The binder covers a patch of the bacterial copper chaperone CopZ made of one face of a helix, a short loop and the edge of the strand that follows. Charged side chains crowd much of this surface. The binder is a nanobody of 124 residues, and both chains are numbered sequentially, not by an antibody convention. No assay stands behind what follows: every structure and every effect on binding is predicted by a model.

Target sequence: METIKFKVTGMSCEHCVKRVEESVLTINGVEKVKVHLKKGIAKVKYNQQLATPAKINDAVIAAGYEASIVE

Starting nanobody: QVQLVESGGGLVQAGDSLTLSCAASGRTFSDYAMGWFRQHPGKEREFVASIGSIGRFTYYADSVKGRFTISRDDVKNMVYLQMNSLKPEDTAVYYCAARDSYYSPRRPENYKYWGQGTQVTVSS

The two are predicted to dock like this:
Amino acid sequence: METIKFKVTGMSCEHCVKRVEESVLTINGVEKVKVHLKKGIAKVKYNQQLATPAKINDAVIAAGYEASIVE
Amino acid sequence: QVQLVESGGGLVQAGDSLTLSCAASGRTFSDYAMGWFRQHPGKEREFVASIGSIGRFTYYADSVKGRFTISRDDVKNMVYLQMNSLKPEDTAVYYCAARDSYYSPRRPENYKYWGQGTQVTVSS
Repeated sequence: METIKFKVTGMSCEHCVKRVEESVLTINGVEKVKVHLKKGIAKVKYNQQLATPAKINDAVIAAGYEASIVE
Repeated sequence: QVQLVESGGGLVQAGDSLTLSCAASGRTFSDYAMGWFRQHPGKEREFVASIGSIGRFTYYADSVKGRFTISRDDVKNMVYLQMNSLKPEDTAVYYCAARDSYYSPRRPENYKYWGQGTQVTVSS
């Protein structure tokens, strides 16, 4: 299990937070996603044998937001 | 503080359709993501389907994808599982469950509240 951080832009409310969290959870191997609205940071715990940072980033984009890896 | 009651189980033939319902009572139903699990005789509960708290994202086990559809009605506090093209291997006790939206839908350990289950039996 690893944890990675993404900077996520375009979130303005708790509904946006839920969209990001639930979209990222579509990626097999993601165990937990916690989004901090004020900081615009998503923390993702995932199994590195099943998921990659690139797939997780794609899920944030699919939810309608911009994302980049912070570490 | 959330009570869940499943209904709609029964005996059907292979190829039939069946709709399971889950009635939720208690406050804050709309804050929870919901899931369906099933338990075959002598086995652990396995993930079937889940729907996110905002109703936009759904999650399915590979074995049911394309045949089962999960939905929710936050006005009526109901969760539904539409099961089409049922097979004998779908025979199980089906459980409705509630989890926080930020945990993986696929692990039963992530669910806080559970129903008592409803039996589905699919004969050949």

The target's helix presents H15, K18, R19, E21, E22, S23, L25 and T26, its loop V30, and its strand E31 to K34. The binder's CDR2 lies along the helix, while its CDR3 mainly meets the strand. Each design is made from, and compared with, the best design so far, called the template. Substitutions are always in the binder.

## Design 1: position 102

Y to I at position 102, in CDR3, is expected to strengthen the complex. Both residues form a backbone hydrogen bond with the target's V33. Y102 rests against the target's K32 and K34, whereas I102 touches K32 and V33 itself. The compact, branched side chain may fit more closely beside the paired backbones. This design becomes the template.

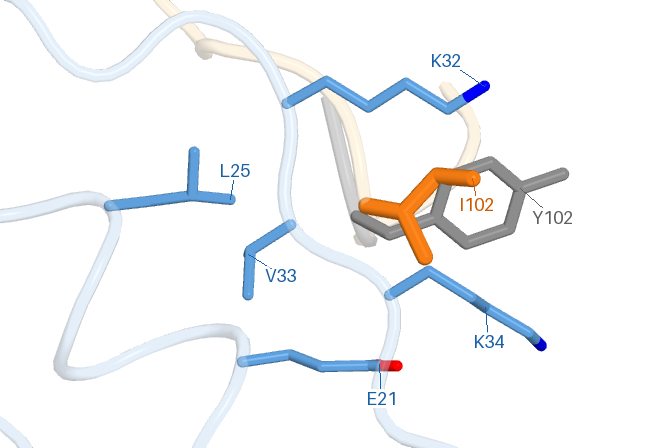
Y to I at position 102 near the target's K32, V33 and K34, with the old side chain gray, the new one orange and target residues blue. The close-ups each come from a single predicted structure, whose polar contacts are dashed; the description keeps to bonds found in a majority of the models.

## Design 2: position 56

With R to G at position 56, in CDR2, the predicted interaction is greatly weakened. R56 lies against the target's R19 despite their like charges, and G56 keeps no lasting contact. Any relief from repulsion seems outweighed by the lost packing, or by the flexibility that glycine brings to a loop. The template keeps R56.

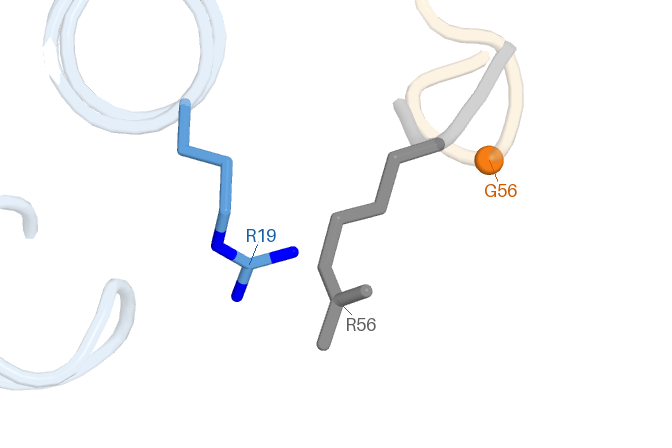
R to G at position 56, beside the target's R19.

## Design 3: positions 53 and 57

Against the template, S to N at position 53 with F to R at position 57 likely loses on binding by a wide margin. In the template, these CDR2 residues meet the target's helix: S53 hydrogen bonds to E22, and F57 covers R19, E22 and S23. The variant cannot be placed reliably on the target. Replacing a ring with a positive charge near R19 is a plausible cause, but the substitutions cannot be judged separately. Neither is kept.

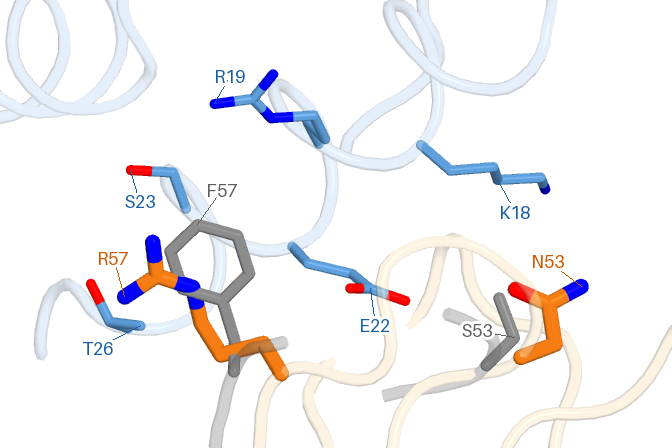
S to N at position 53 and F to R at position 57, with the target's K18, R19, E22 and S23.

## Design 4: position 56

R to E at position 56 appears, in the model, to improve binding. Like arginine, glutamate is long enough to lie against the target's R19, and it turns a like-charge encounter into a salt bridge. Set beside the glycine variant, this suggests that the site rewards packing as well as complementary charge. E56 joins I102 in the template.

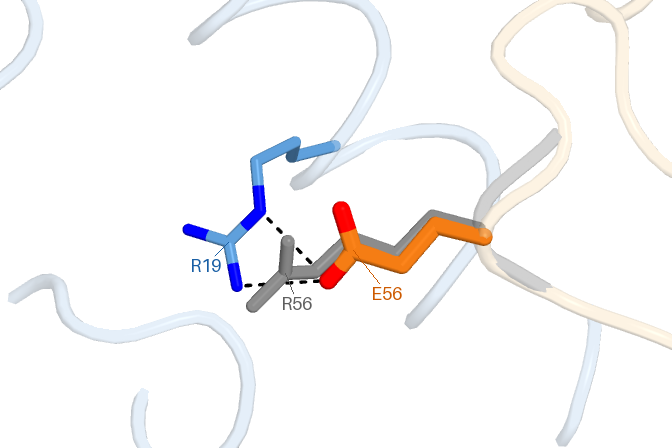
R to E at position 56, beside the target's R19.

## Design 5: position 104

Swapping S to R at position 104, in CDR3, is predicted to leave a much weaker binder. R104 keeps serine's packing and backbone hydrogen bond with the target's E31 and adds a salt bridge to it. Across the interface, however, the binder's E56 and F57 stop packing against R19, and its Y59 loses a hydrogen bond to the E22 backbone, although F57 now reaches T26. The larger residue may shift the whole binder, gaining an ion pair at the expense of the helix contacts. S104 stays.

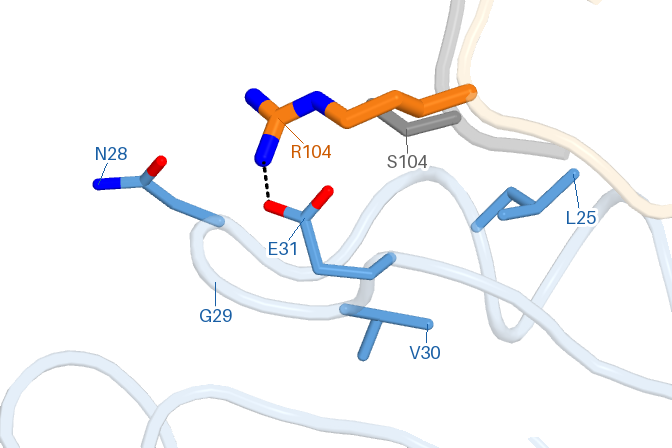
S to R at position 104, near the target's L25, V30 and E31.

## Design 6: position 59

Y to K at position 59, in CDR2, is expected to weaken the complex greatly. Y59 spreads over the target's L25 and T26 and hydrogen bonds to the backbone of E22. K59 instead bonds to N28 and the backbone of T26, and the binder's R106 loses its bond to the L25 backbone. Exposed polar contacts, which compete with water, are probably poor compensation for a ring covering nonpolar surface. Y59 stays.

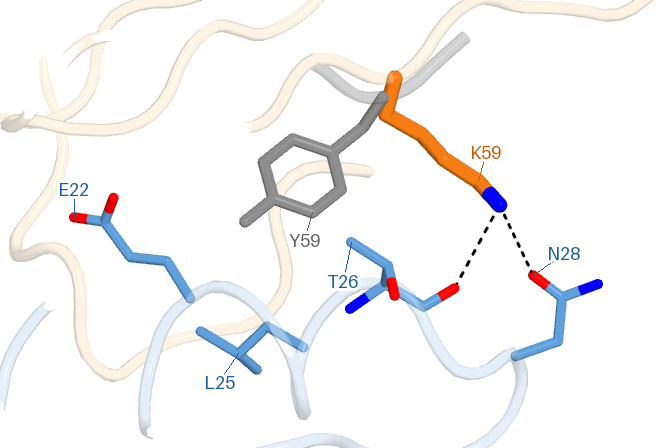
Y to K at position 59, with the target's E22, L25, T26 and N28.

## Design 7: positions 102 and 106

In the variant with I to K at position 102 and R to Y at position 106, the computed interaction is much weaker. K102 retains the backbone bond to the target's V33 but lays a positive side chain against K32. Y106 only grazes the target's L25, whose backbone R106 hydrogen bonds to. The binder's S101 also switches its hydrogen bond from K18 to E21. Either substitution could be responsible, and neither is kept.

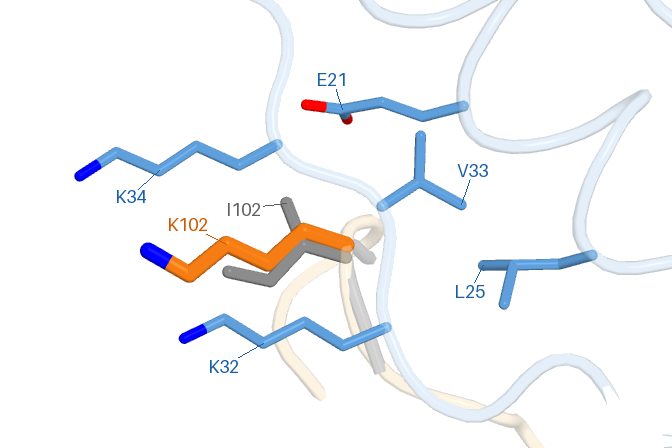
I to K at position 102, with the target's E21, K32, V33 and K34.

## Design 8: position 54

Against the template, I to M at position 54, in CDR2, likely loses heavily on binding. Both side chains touch the target's H15, K18 and R19, so the contacts do not explain the result. One possibility is that the stiffer, branched isoleucine fills this space better than flexible methionine. I54 stays.

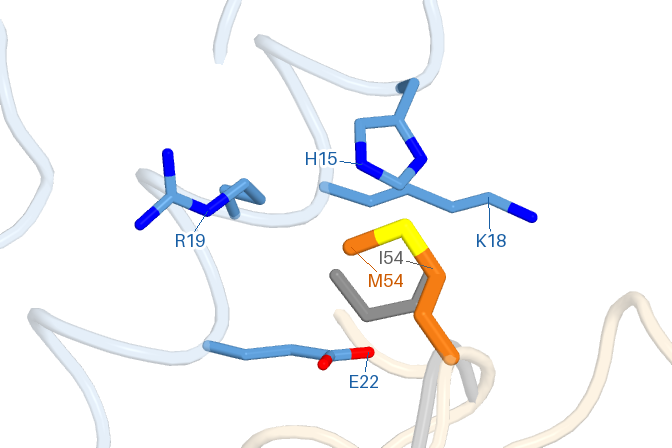
I to M at position 54, among the target's H15, K18, R19 and E22.

## Design 9: position 106

R to G at position 106, in CDR3, appears to have little effect on predicted binding. R106 hydrogen bonds to the backbone of the target's L25, while G106 has no persistent partner. That bond evidently contributes little, perhaps because fixing a long, mobile side chain costs about as much as the bond returns. The template is unchanged.

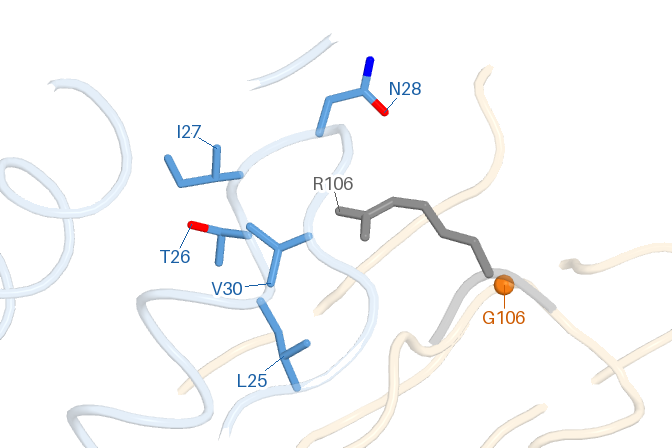
R to G at position 106, near the target's L25, T26 and N28.

## Design 10: positions 56 and 102

Swapping E to G at position 56 and I to E at position 102 is predicted to leave a far weaker binder. G56 gives up both packing and the salt bridge with the target's R19. E102 forms salt bridges with the target's K32 and K34, but sits near the like charge of E21. Elsewhere the binder's D31 pairs with K18 and its R99 with E22, while I54 leaves R19, and S53 and S101 each lose a hydrogen bond. The new ion pairs do not rescue the design, and the blame cannot be divided. Neither substitution is kept.

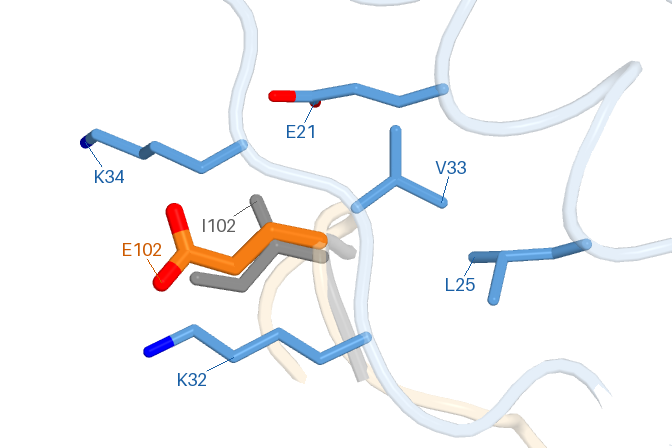
I to E at position 102, with the target's E21, K32, V33 and K34.

## Design 11: position 59

Y to L at position 59 is expected to weaken the complex. Leucine still touches the target's T26, but loses tyrosine's contact with L25 and has no hydroxyl to offer the E22 backbone. The predicted penalty is smaller than with lysine, which suggests that nonpolar character supplies part of what this site needs, and tyrosine's reach and hydroxyl the rest. Y59 stays.

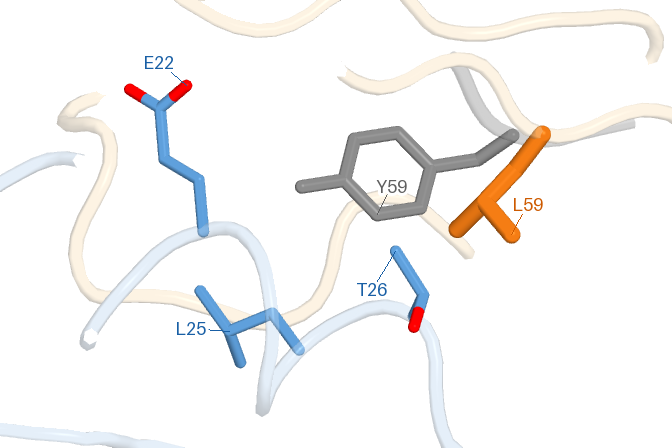
Y to L at position 59, with the target's E22, L25 and T26.

## Design 12: positions 56 and 104

With E to K at position 56 and S to K at position 104, the modelled interaction is greatly weakened. No dependable bound arrangement emerges, so new contacts cannot be described. K56 would restore a like charge beside the target's R19, and K104 would put a long side chain next to E31, where arginine fared badly. Both are plausible liabilities, and neither is kept.

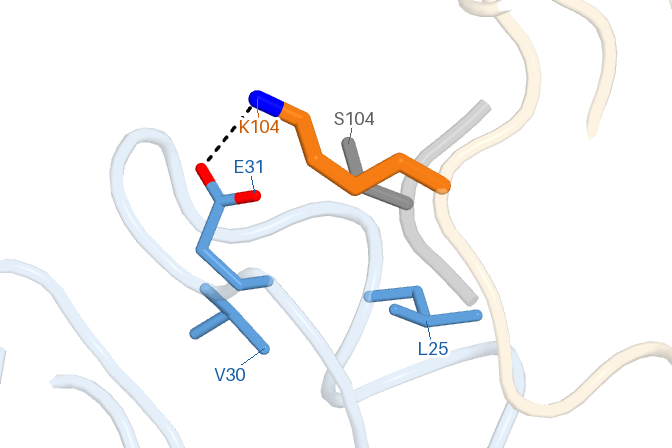
S to K at position 104, near the target's L25, V30 and E31.

## Design 13: position 54

Against the template, I to S at position 54 likely binds far less well. Serine hydrogen bonds to the target's E22 through both backbone and side chain, but abandons isoleucine's packing against H15, K18 and R19. Lysine and arginine have long hydrocarbon stems beneath their charges, and covering these seems worth more here than added polar bonds. I54 stays.

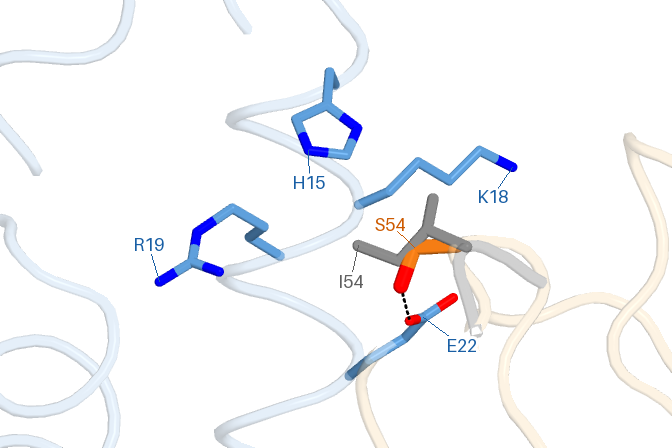
I to S at position 54, among the target's H15, K18, R19 and E22.

## Design 14: positions 53 and 106

S to Q at position 53 with R to G at position 106 appears to improve predicted binding. Q53 keeps the backbone hydrogen bond to the target's E22 and trades serine's side-chain bond for packing against K18. G106 again gives up the bond to the L25 backbone. Since that substitution alone made little difference on the same template, the gain probably comes from the longer reach of Q53. Both substitutions enter the template.

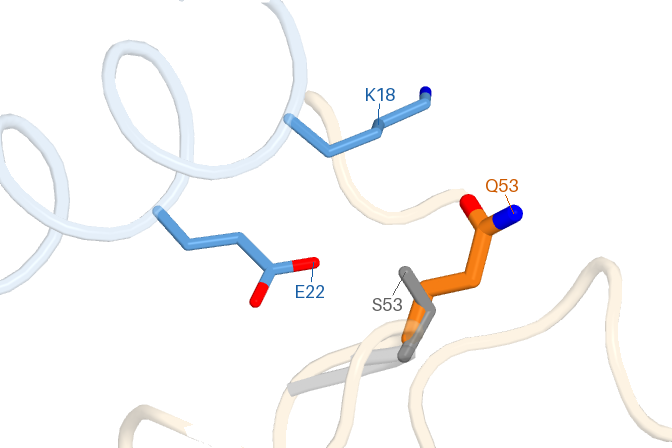
S to Q at position 53, with the target's K18 and E22.

## Design 15: position 57

Swapping F to Y at position 57 is predicted to leave about as good a binder. The ring still covers the target's R19, E22 and S23, and now extends to T26. Nearby, the binder's E56 gains a hydrogen bond to H15 but stops packing against R19, and the I54 backbone bonds to E22. These changes may roughly cancel, with the shared ring doing the main work. The template keeps F57.

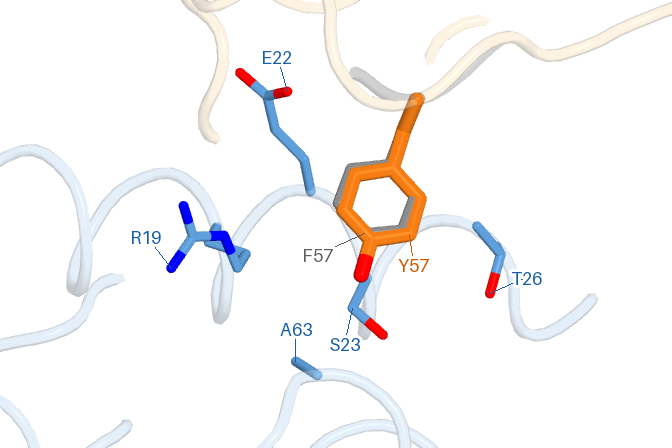
F to Y at position 57, with the target's R19, E22, S23 and T26.

## Design 16: positions 56 and 102

E to G at position 56 with I to K at position 102 is expected to weaken the complex greatly. G56 loses hold of the target's R19. K102 keeps the backbone bond to the target's V33 but no longer packs against that residue, and lies beside the positive K32. New contacts from the binder's I54 and S101 to E22, and from S101 to E21, do not compensate. Each substitution has appeared in other poorly faring designs, but their shares here are unknown. Neither is kept.

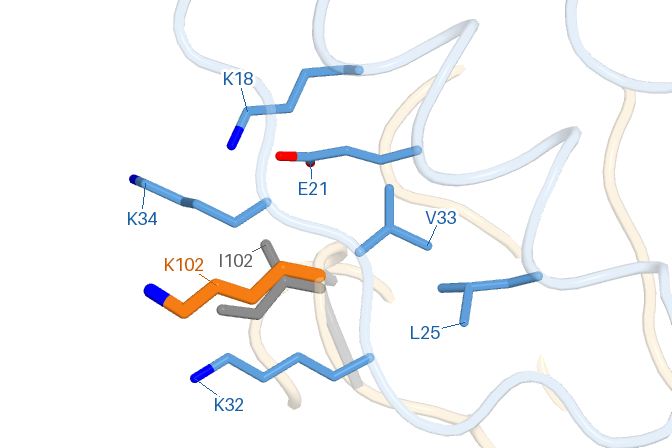
I to K at position 102, with the target's E21, K32, V33 and K34.

## Design 17: position 54

In the variant with I to E at position 54, the predicted interaction is much weaker. Glutamate might seem suited to the target's basic K18 and R19, yet it forms a salt bridge with neither. It hydrogen bonds to H15 and touches H15 and K18, losing isoleucine's contact with R19. Taken with the methionine and serine variants, this points to a site that selects for nonpolar shape. I54 stays.

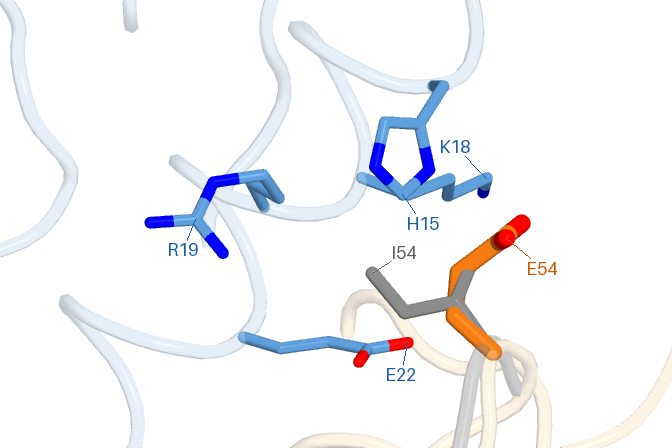
I to E at position 54, among the target's H15, K18, R19 and E22.

## Design 18: position 102

Against the template, I to Y at position 102 likely loses on binding by a large margin. The restored tyrosine keeps the backbone bond to the target's V33, but its packing moves from K32 and V33 back to K32 and K34. The binder's F57 also loses contact with R19. This agrees with the first design and hints that the fit at the strand affects how CDR2 sits on the helix. I102 stays.

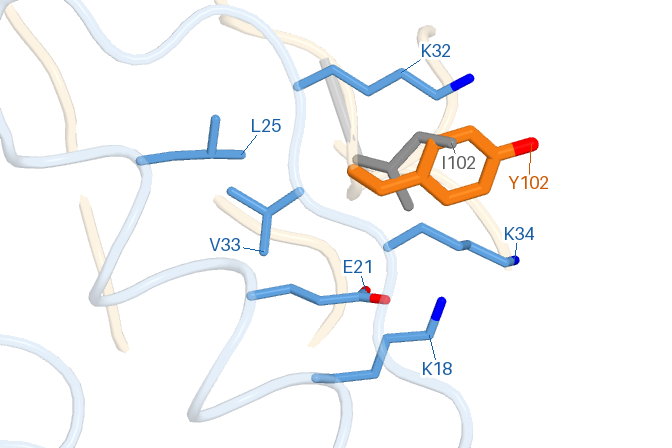
I to Y at position 102, with the target's E21, K32, V33 and K34.

## Design 19: positions 57 and 104

F to I at position 57 with S to D at position 104 appears, in the model, to impair binding severely. The variant's position on the target is too uncertain to assign contacts. I57 removes the flat ring from the target's R19, E22 and S23, while D104 would bring a negative charge next to E31. Either could be harmful, and neither is kept.

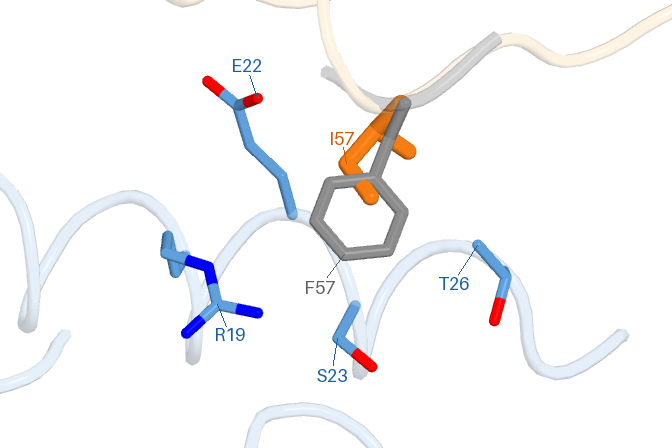
F to I at position 57, with the variant laid onto the template's pose beside the target's R19, E22, S23 and T26.

## What the target favors

The best design overall is design 14, which differs from the start by Q53, E56, I102 and G106. It is predicted to bind far better than the starting nanobody, with a confidently modelled interface.

Final sequence: QVQLVESGGGLVQAGDSLTLSCAASGRTFSDYAMGWFRQHPGKEREFVASIGQIGEFTYYADSVKGRFTISRDDVKNMVYLQMNSLKPEDTAVYYCAARDSIYSPGRPENYKYWGQGTQVTVSS

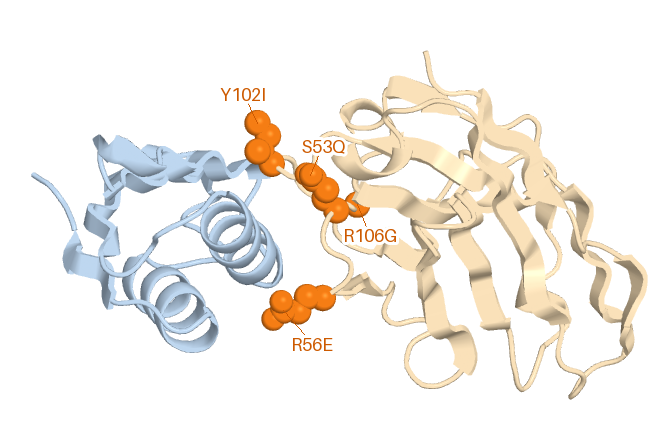
The final complex, with the target pale blue, the binder pale orange and the side chains that differ from the start as orange spheres.

Along the helix, the predictions favor close packing from CDR2. Binder position 54 prefers isoleucine against the target's H15, K18 and R19, and position 57 an aromatic ring, either F or Y, over R19, E22 and S23. Tyrosine at 59 covers L25 and T26 while bonding to the E22 backbone. Glutamine at 53 reaches K18, and glutamate at 56 both rests against R19 and complements its charge.

Along the strand, they favor backbone hydrogen bonds from binder positions 102 and 104 to the target's V33 and E31, with branched, nonpolar isoleucine at 102 and small serine at 104. The binder's S101 bonds to K18, Y103 lies against K32, and R107 and N110 engage E31, though none of these was varied. Position 106 can do without its side chain.

The predictions disfavor glycine at 56, tyrosine at 102, arginine at 104, and each replacement tried for I54 and Y59. Charged residues at 102 are suspect too, although they appeared only alongside other substitutions. On this highly charged surface, a new salt bridge or hydrogen bond seems to help only when the packing around it is preserved.